User: I have a target and a 75-residue minibinder meant to sit on it. The target is PilH, a two-component response regulator of twitching motility from Pseudomonadota, and the sequence may be just one domain of it.
Target sequence: MSKKILVVDDDPVQQQHISNLLSSVDAELILAANGQQGVTKALEELPDLILMDVVMPEVDGFAACRQITSMAETRNIPVVIVSSKNQEADKVWAQLQGAKAMIAKPFADQELLARVNEFL
Starting binder: SRREEVREIMEGLAEQVEKFIKWARENGMDKSEAFREFEELFNELKRKIRNGDFSWEDFYRINREFRRLVEEIFQ

Co-folded model of the target and the binder:
């Protein structure tokens, strides 16, 4: 059966862009508009891959990533951070929260697709 | 239980903050007032974990303060 990818981003333009890129990937897309929705849908849907934006109100992407990678039900789901926050400290923090990789925004279409194919 | 799961998450978080602080010191990023304030927050968090006086808000707070720290150091 096809894989499931959860895309967590509070910017609808960015969500649409990622959705269009992923239309070439044989996967079902699950969309979440904030970090809390991201955590909830990770538990409900058990996706095969999560793409996680960082800058979101309340529960940011680092916090959502940590929660997902710490819970027994979801800790094995690969999380890829997609972020304009790309300082060396941000990369260290992402790794410490359990992310498998980080993609800097803005990204080339092929960079996103390569990471998706790597972890899907 | 949910309480045990939260405690484990908070203990894991404390371990990761320790690793981040070590990394920051090794890279010379530990000299600012912002870093000292972050360390004080972390000490408060450790006391809350030890005393069992923690919640999801503590978890979210440390992540927000991490982002504030990075913005102040790396602007």
């Amino acid at each position: 059966m096809s894989k499931k990818i959860l895309v967590v981003d509070d910017d609808p333009v960015q969500q649409q862009h990622i959705s269009n890129l992923l239309s070439s990937v044989d996967a079902e897309l699950i969309l979440a508009a904030n970090g809390q929705q991201g955590v909830t849908k990770a538990l409900e849907e058990l996706p095969d891959l999560i793409l996680m934006d960082v800058v979101m109100p309340e529960v940011d992407g680092f916090a959502a990533c940590r929660q997902i990678t710490s819970m027994a039900e979801t800790r094995n789901i690969p999380v890829v951070i997609v972020s304009s926050k790309n300082q060396e400290a941000d990369k260290v923090w992402a790794q410490l929260q359990g992310a498998k990789a980080m993609i800097a925004k803005p990204f080339a279409d092929q960079e996103l697709l390569a990471r998706v194919n790597e972890f899907l | 239980s949910r309480r045990e799961e939260v405690r484990e998450i908070m203990e894991g978080l404390a371990e990761q903050v320790e690793k981040f602080i070590k990394w920051a010191r090794e890279n010379g990023m530990d000299k600012s007032e912002a870093f000292r304030e972050f360390e004080e927050l972390f000490n408060e968090l450790k006391r809350k974990i030890r005393n069992g006086d923690f919640s999801w808000e503590d978890f979210y707070r440390i992540n927000r303060e991490f982002r504030r720290l990075v913005e102040e150091i790396f602007q």
Where does the binder sit?

Expert: It lies across a mostly helical face of PilH. One target stretch supplies F62, A63, R66, Q67 and S70, another supplies A89, V92, W93 and L96, and the loop residues E58, V59 and D60 add an acidic edge. The binder reaches them with helices 1 and 3. From helix 1, V17 and F20 rest on the target's W93, while Q16 and K19 rest on L96. From helix 3, W56, F59, Y60, N63, F66 and R67 cover the F62 to Q67 stretch and its surroundings. Everything here, structures and outcomes alike, is a computational prediction; none of it comes from an assay.

User: Round 1 is Q16M, on helix 1. What happens when that polar side chain becomes a greasy one?

Expert: Q16M is expected to be a weaker binder, so the template stays as it is. In the template, Q16 lies against the target's L96. For M16 the model finds no placement it can trust, so there are no new contacts to read. Methionine should suit a leucine neighbor, so the old contact alone doesn't explain the loss.

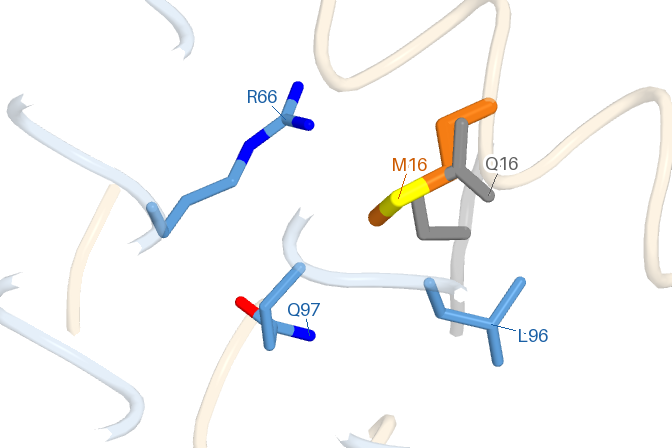
Q16M in close-up, with the old side chain in gray, the new one in orange and the target's R66, L96 and Q97 in blue. The close-ups each come from a single predicted structure, whose polar contacts are dashed; the text goes by what most predictions agree on, which may be fewer bonds.

User: Round 2 is R64L, on helix 3. Does the charge at that position matter?

Expert: Predicted binding is greatly reduced, and R64 is kept. R64 only grazes the target's E58, and the L64 variant has no dependable pose. Leucine gives up a positive charge near an acidic residue, which probably hurts, though so light a contact hardly accounts for so large a drop.

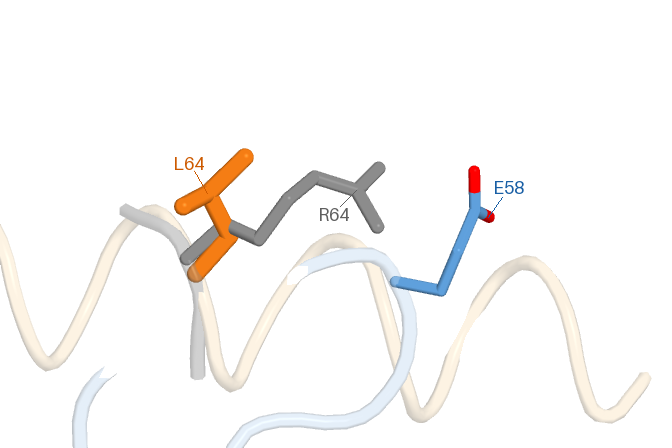
R64L laid onto the earlier design's pose, beside the target's E58.

User: Round 3 trims an aromatic on helix 1: F20A. How does it fare?

Expert: F20A is predicted to weaken binding by a wide margin, so it is not carried forward. F20 sits against the target's W93, and the model can't place the A20 version reliably. The likely reason is size: alanine is too small to replace the ring's contact with that tryptophan.

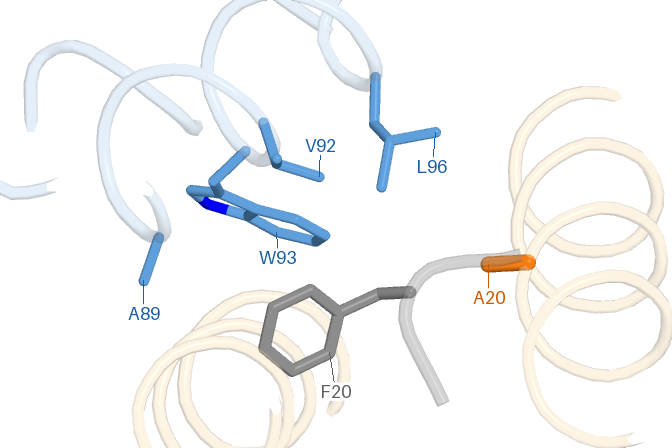
F20A in close-up, with the target's A89, V92, W93 and L96.

User: Round 4 is R67Y, on helix 3. Can an aromatic stand in for the arginine?

Expert: Not according to the prediction: binding is diminished, and R67 remains. In the template, R67 forms a salt bridge with the target's D60 and also lies along F62. Y67 yields no trustworthy pose. Tyrosine could still touch F62, but it has no positive charge to pair with D60, which may be what costs it.

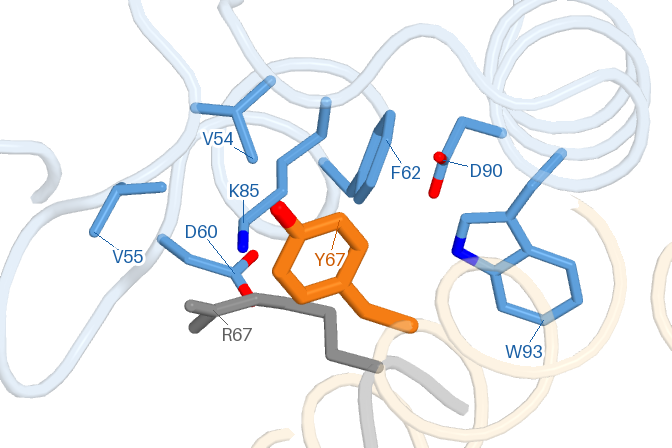
R67Y laid onto the earlier design's pose, near the target's D60, F62, K85, D90 and W93.

User: Round 5 returns to helix 1 with F20Y, which keeps the ring and adds a hydroxyl. Is that gentler?

Expert: Apparently not, as F20Y is expected to be a much weaker binder and the template is unchanged. The F20 contact with the target's W93 has no readable replacement, because Y20 is not placed with confidence. Since the ring is retained, the added polar group is the plausible culprit in a greasy contact.

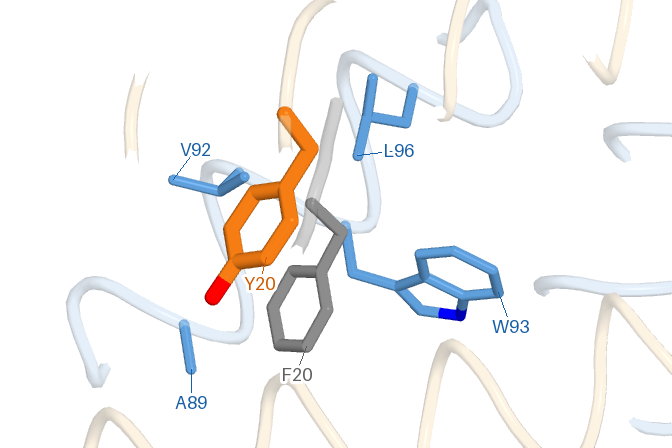
F20Y in close-up, with the target's A89, V92, W93 and L96.

User: Round 6 is W56Y, on helix 3. Does a smaller aromatic do the job there?

Expert: Predicted binding is reduced sharply, so W56 stays. W56 covers the target's Q67, while Y56 comes back without a pose worth interpreting. Tyrosine offers less surface than tryptophan, which may leave Q67 less well covered.

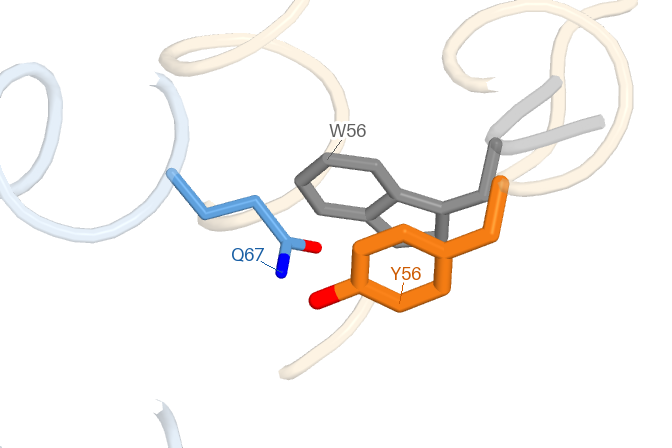
W56Y in close-up, beside the target's Q67.

User: Round 7 is F74L, near the end of helix 3. What does losing that ring do?

Expert: The substitution is predicted to diminish binding strongly, and it is set aside. F74 rests on the target's Q87 and A89, and the model offers no firm position for L74. Leucine is still greasy, so the smaller, non-aromatic shape is the likelier problem.

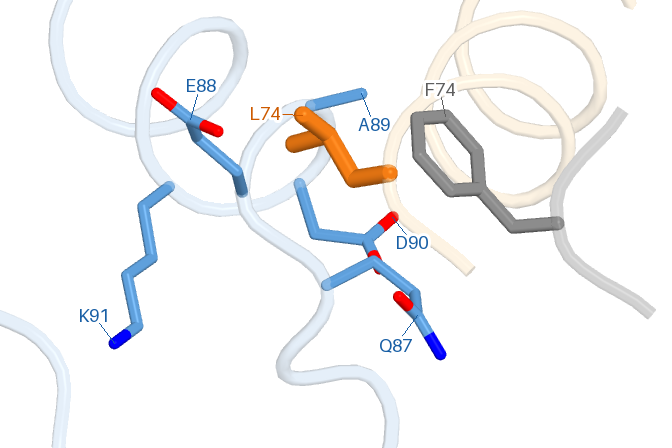
F74L laid onto the earlier design's pose, near the target's Q87, E88, A89, D90 and K91.

User: Round 8 is L13I, on helix 1, a swap between two side chains of the same size. Is it neutral?

Expert: No, L13I is expected to be a far weaker binder, and L13 is retained. L13 makes only slight contact with the target's R66 and Q97, and I13 has no reliable pose. Isoleucine branches closer to the backbone, so shape may matter, but the contacts don't explain a loss this large.

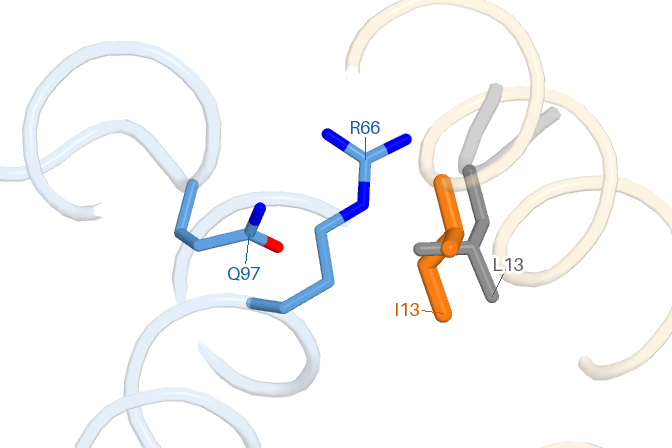
L13I laid onto the earlier design's pose, near the target's R66 and Q97.

User: Round 9 is N63T, in the middle of helix 3. Can threonine take over from asparagine?

Expert: The model predicts weaker binding, so N63 holds its place. N63 touches the target's F62 and A63 and hydrogen-bonds to W93. T63 gives no pose to rely on. Threonine is polar too, but it is shorter and lacks the amide, so it may not replace that hydrogen bond.

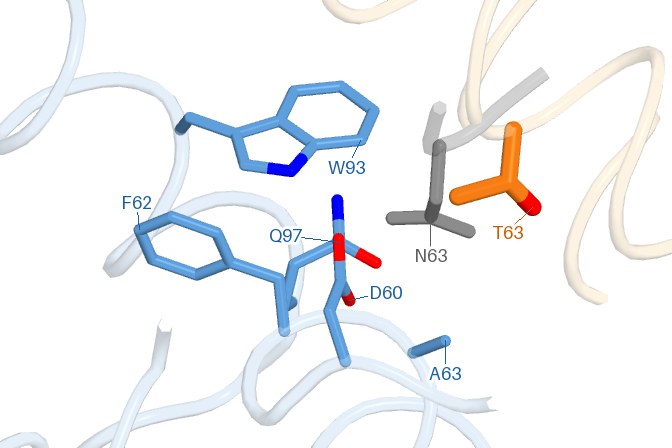
N63T in close-up, with the target's D60, F62, A63, W93 and Q97.

User: Round 10 is K19R, on helix 1, one positive charge for another. Any difference?

Expert: Yes, predicted binding is reduced, and the template keeps K19. K19 lies against the target's L96, and the R19 variant can't be positioned with confidence. Charge is the same in both, so it can't be the reason; arginine's bulkier head group might be, but the contacts don't settle it.

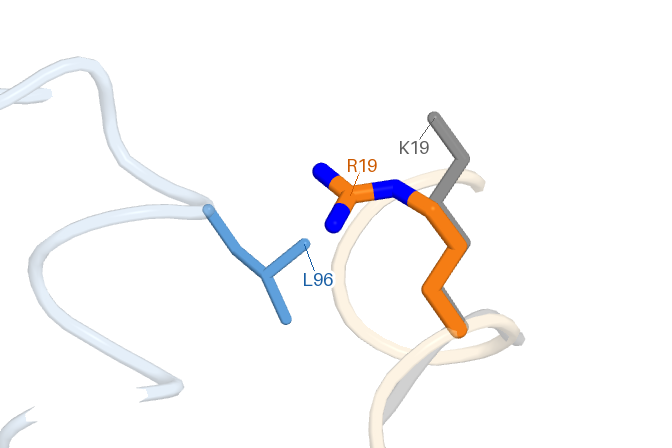
K19R laid onto the earlier design's pose, beside the target's L96.

User: Round 11 goes back to position 63 on helix 3, this time with N63H. What does histidine do?

Expert: N63H is predicted to boost binding by a large margin, and it becomes part of the template. H63 rests on the target's F62 and W93, where N63 had touched F62 and A63 and hydrogen-bonded to W93. An aromatic ring that can lie against two aromatic neighbors is a reasonable explanation.

The whole binder also shifts. I9 now reaches Q67, W56 reaches A63 and F59 reaches F62, while V17 and F20 leave W93 and the backbone hydrogen bond from G12 to R66 is lost. The gain therefore belongs to the substitution together with its new pose.

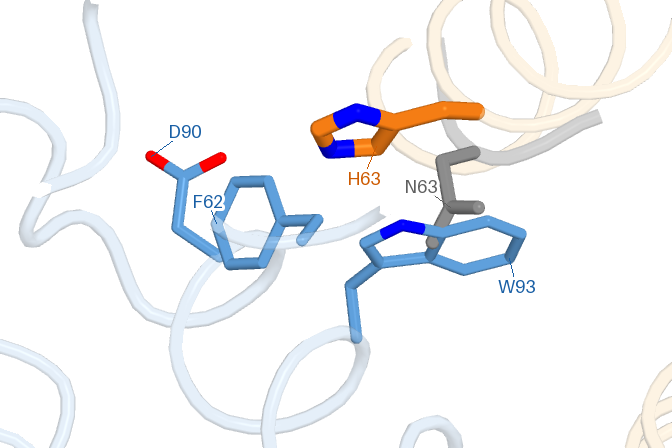
N63H, with the old binder laid onto the new pose, near the target's F62, D90 and W93.

User: Round 12 is F74Y on helix 3, in this new template. Does a hydroxyl help there?

Expert: Predicted binding is essentially unchanged, so F74 stays. In the shifted pose, F74 only brushes the target's E88, and Y74 lies against it more fully. That extra contact earns nothing measurable in the prediction, perhaps because the position is now at the margin of the interface.

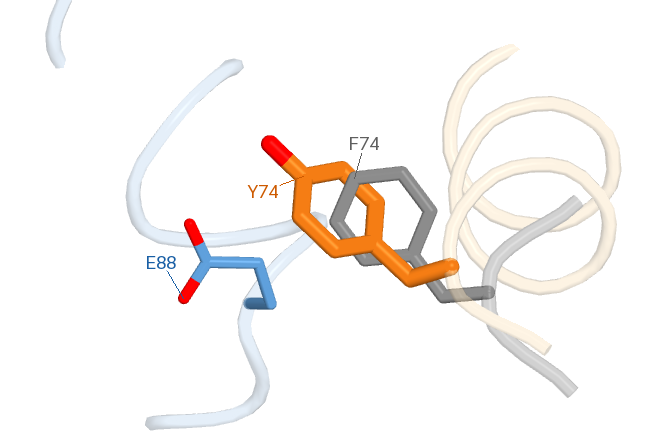
F74Y in close-up, beside the target's E88.

User: Round 13 is R67W on helix 3. What is R67 doing now, and can tryptophan replace it?

Expert: R67W is expected to be a much weaker binder and is not adopted. Since the shift, R67 forms its salt bridge with the target's D90 and rests on A89, despite having the like-charged K85 nearby. W67 keeps only the A89 contact, and the hydrogen bond from Y60's side chain to the backbone of D60 disappears. Losing the charge pair with D90 is the simplest reading.

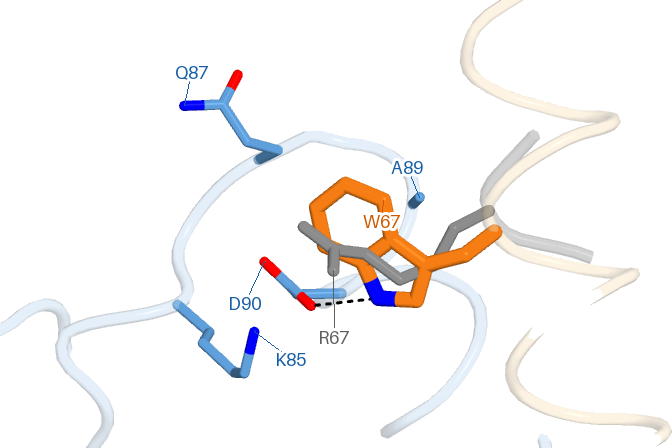
R67W in close-up, with the target's K85, Q87, A89 and D90.

User: Round 14 is I9W on helix 1. Does a much larger side chain gain anything?

Expert: Nothing the prediction registers: binding is about the same, and I9 is kept. I9 touches the target's R66, Q67 and S70, and W9 touches all three plus M71. Those neighbors are largely polar, so extra greasy surface may bring little there.

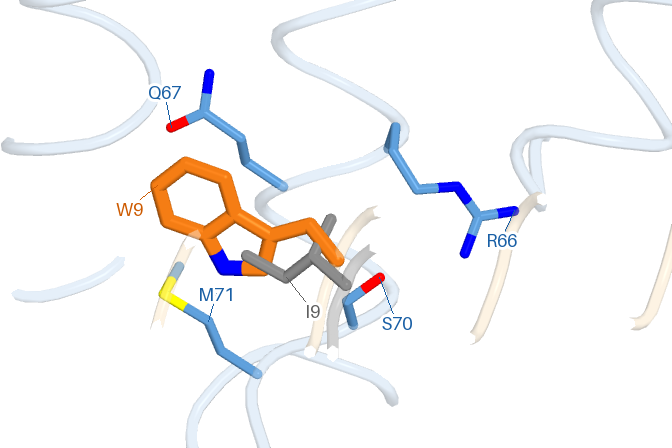
I9W in close-up, with the target's R66, Q67, S70 and M71.

User: Round 15 tries R67Y again, now in the shifted pose. Is the result different?

Expert: The direction is the same, as R67Y is again predicted to weaken binding, and R67 remains. This time the pose is readable. Y67 hydrogen-bonds to the target's Q87 and rests on Q87 and A89, but the salt bridge with D90 is gone, and so is I62's contact with W93. The new hydrogen bond seemingly doesn't make up for the lost charge pair.

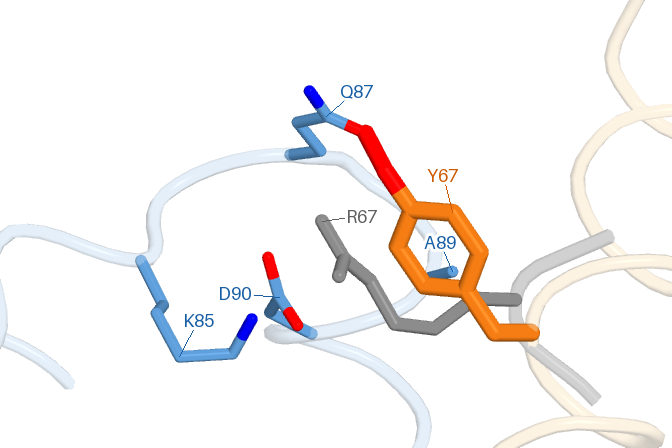
R67Y in close-up, with the target's K85, Q87, A89 and D90.

User: Round 16 is R67L, at the same helix 3 position. Does a plain greasy side chain do better?

Expert: It does not; predicted binding is reduced, and the template is unchanged. L67 lies against the target's A89 and D90, yet can't form the salt bridge R67 makes with D90. The contact between I62 and W93 is lost here too. An uncharged side chain beside an acidic one is a poor trade.

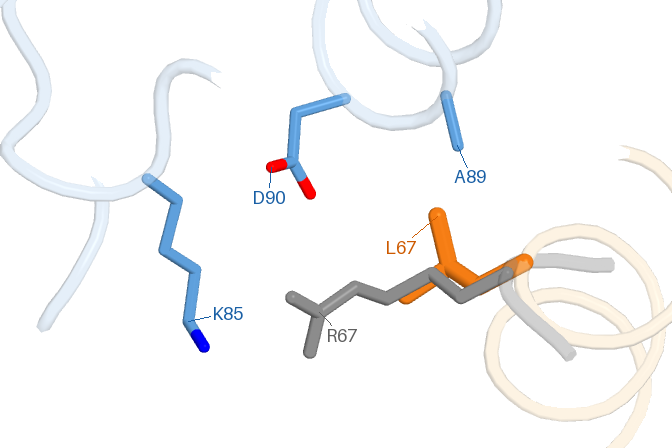
R67L in close-up, with the target's K85, A89 and D90.

User: Round 17 is I9G on helix 1, which removes the side chain altogether. What does that cost?

Expert: It is predicted to strengthen binding, so G9 joins H63 in the template. G9 merely skims the target's R66, Q67 and S70, which I9 had covered. In exchange, R2 reaches Q36, E5 reaches M71 and L13 reaches R66. Less bulk may let helix 1 settle differently, but that is tentative: glycine usually loosens a helix, and the larger W9 did no harm.

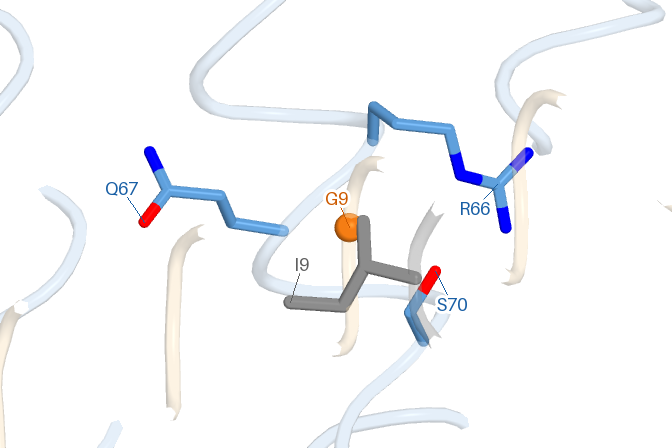
I9G in close-up, with the target's R66, Q67 and S70.

User: Which design stands at the end?

Expert: The best is the starting binder with I9G/N63H, expected to be a much stronger binder than the original.
Final design: SRREEVREGMEGLAEQVEKFIKWARENGMDKSEAFREFEELFNELKRKIRNGDFSWEDFYRIHREFRRLVEEIFQ

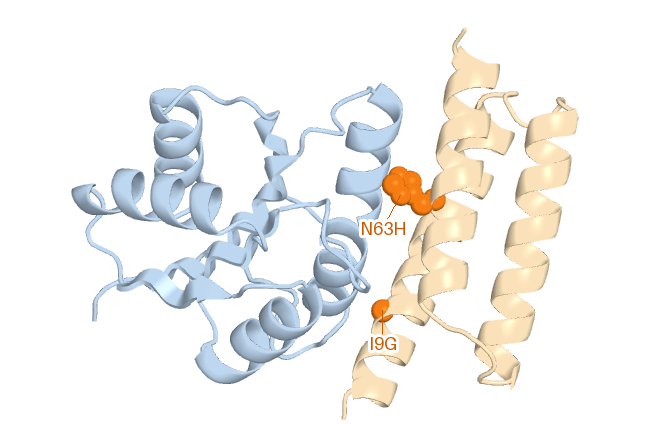
The whole final complex, with the target in pale blue, the binder in pale orange and the side chains that differ from the start as orange spheres.

User: So what does this target want from a binder?

Expert: The predictions favor a helix 3 that carries most of the interface. Position 63 wants an aromatic with some polarity: histidine meets the target's F62 and W93, and in the final pose also hydrogen-bonds to W93, while threonine falls short. Position 67 wants arginine, for its salt bridge with D90 and its hydrogen bond to Q87; tyrosine, tryptophan and leucine all lose ground. W56, against A63 and Q67, is best left as tryptophan rather than tyrosine. F59 and F66 supply further aromatic contact around W93, though neither was varied.

On helix 1, position 9 needs no bulk, since glycine beats isoleucine and tryptophan adds nothing. L13, Q16 and K19 are best left alone, as even mild swaps are predicted to hurt. F20 tolerated neither alanine nor tyrosine, but both were tried only before the pose shifted, as was the costly R64L. At position 74, leucine did badly in the old pose and tyrosine was neutral in the new one, so an aromatic is the safer choice.

Above all, avoid giving up the positive charge that faces D90, and don't assume that more contact means a stronger predicted binder: W9 and Y74 both gain contact without any predicted benefit.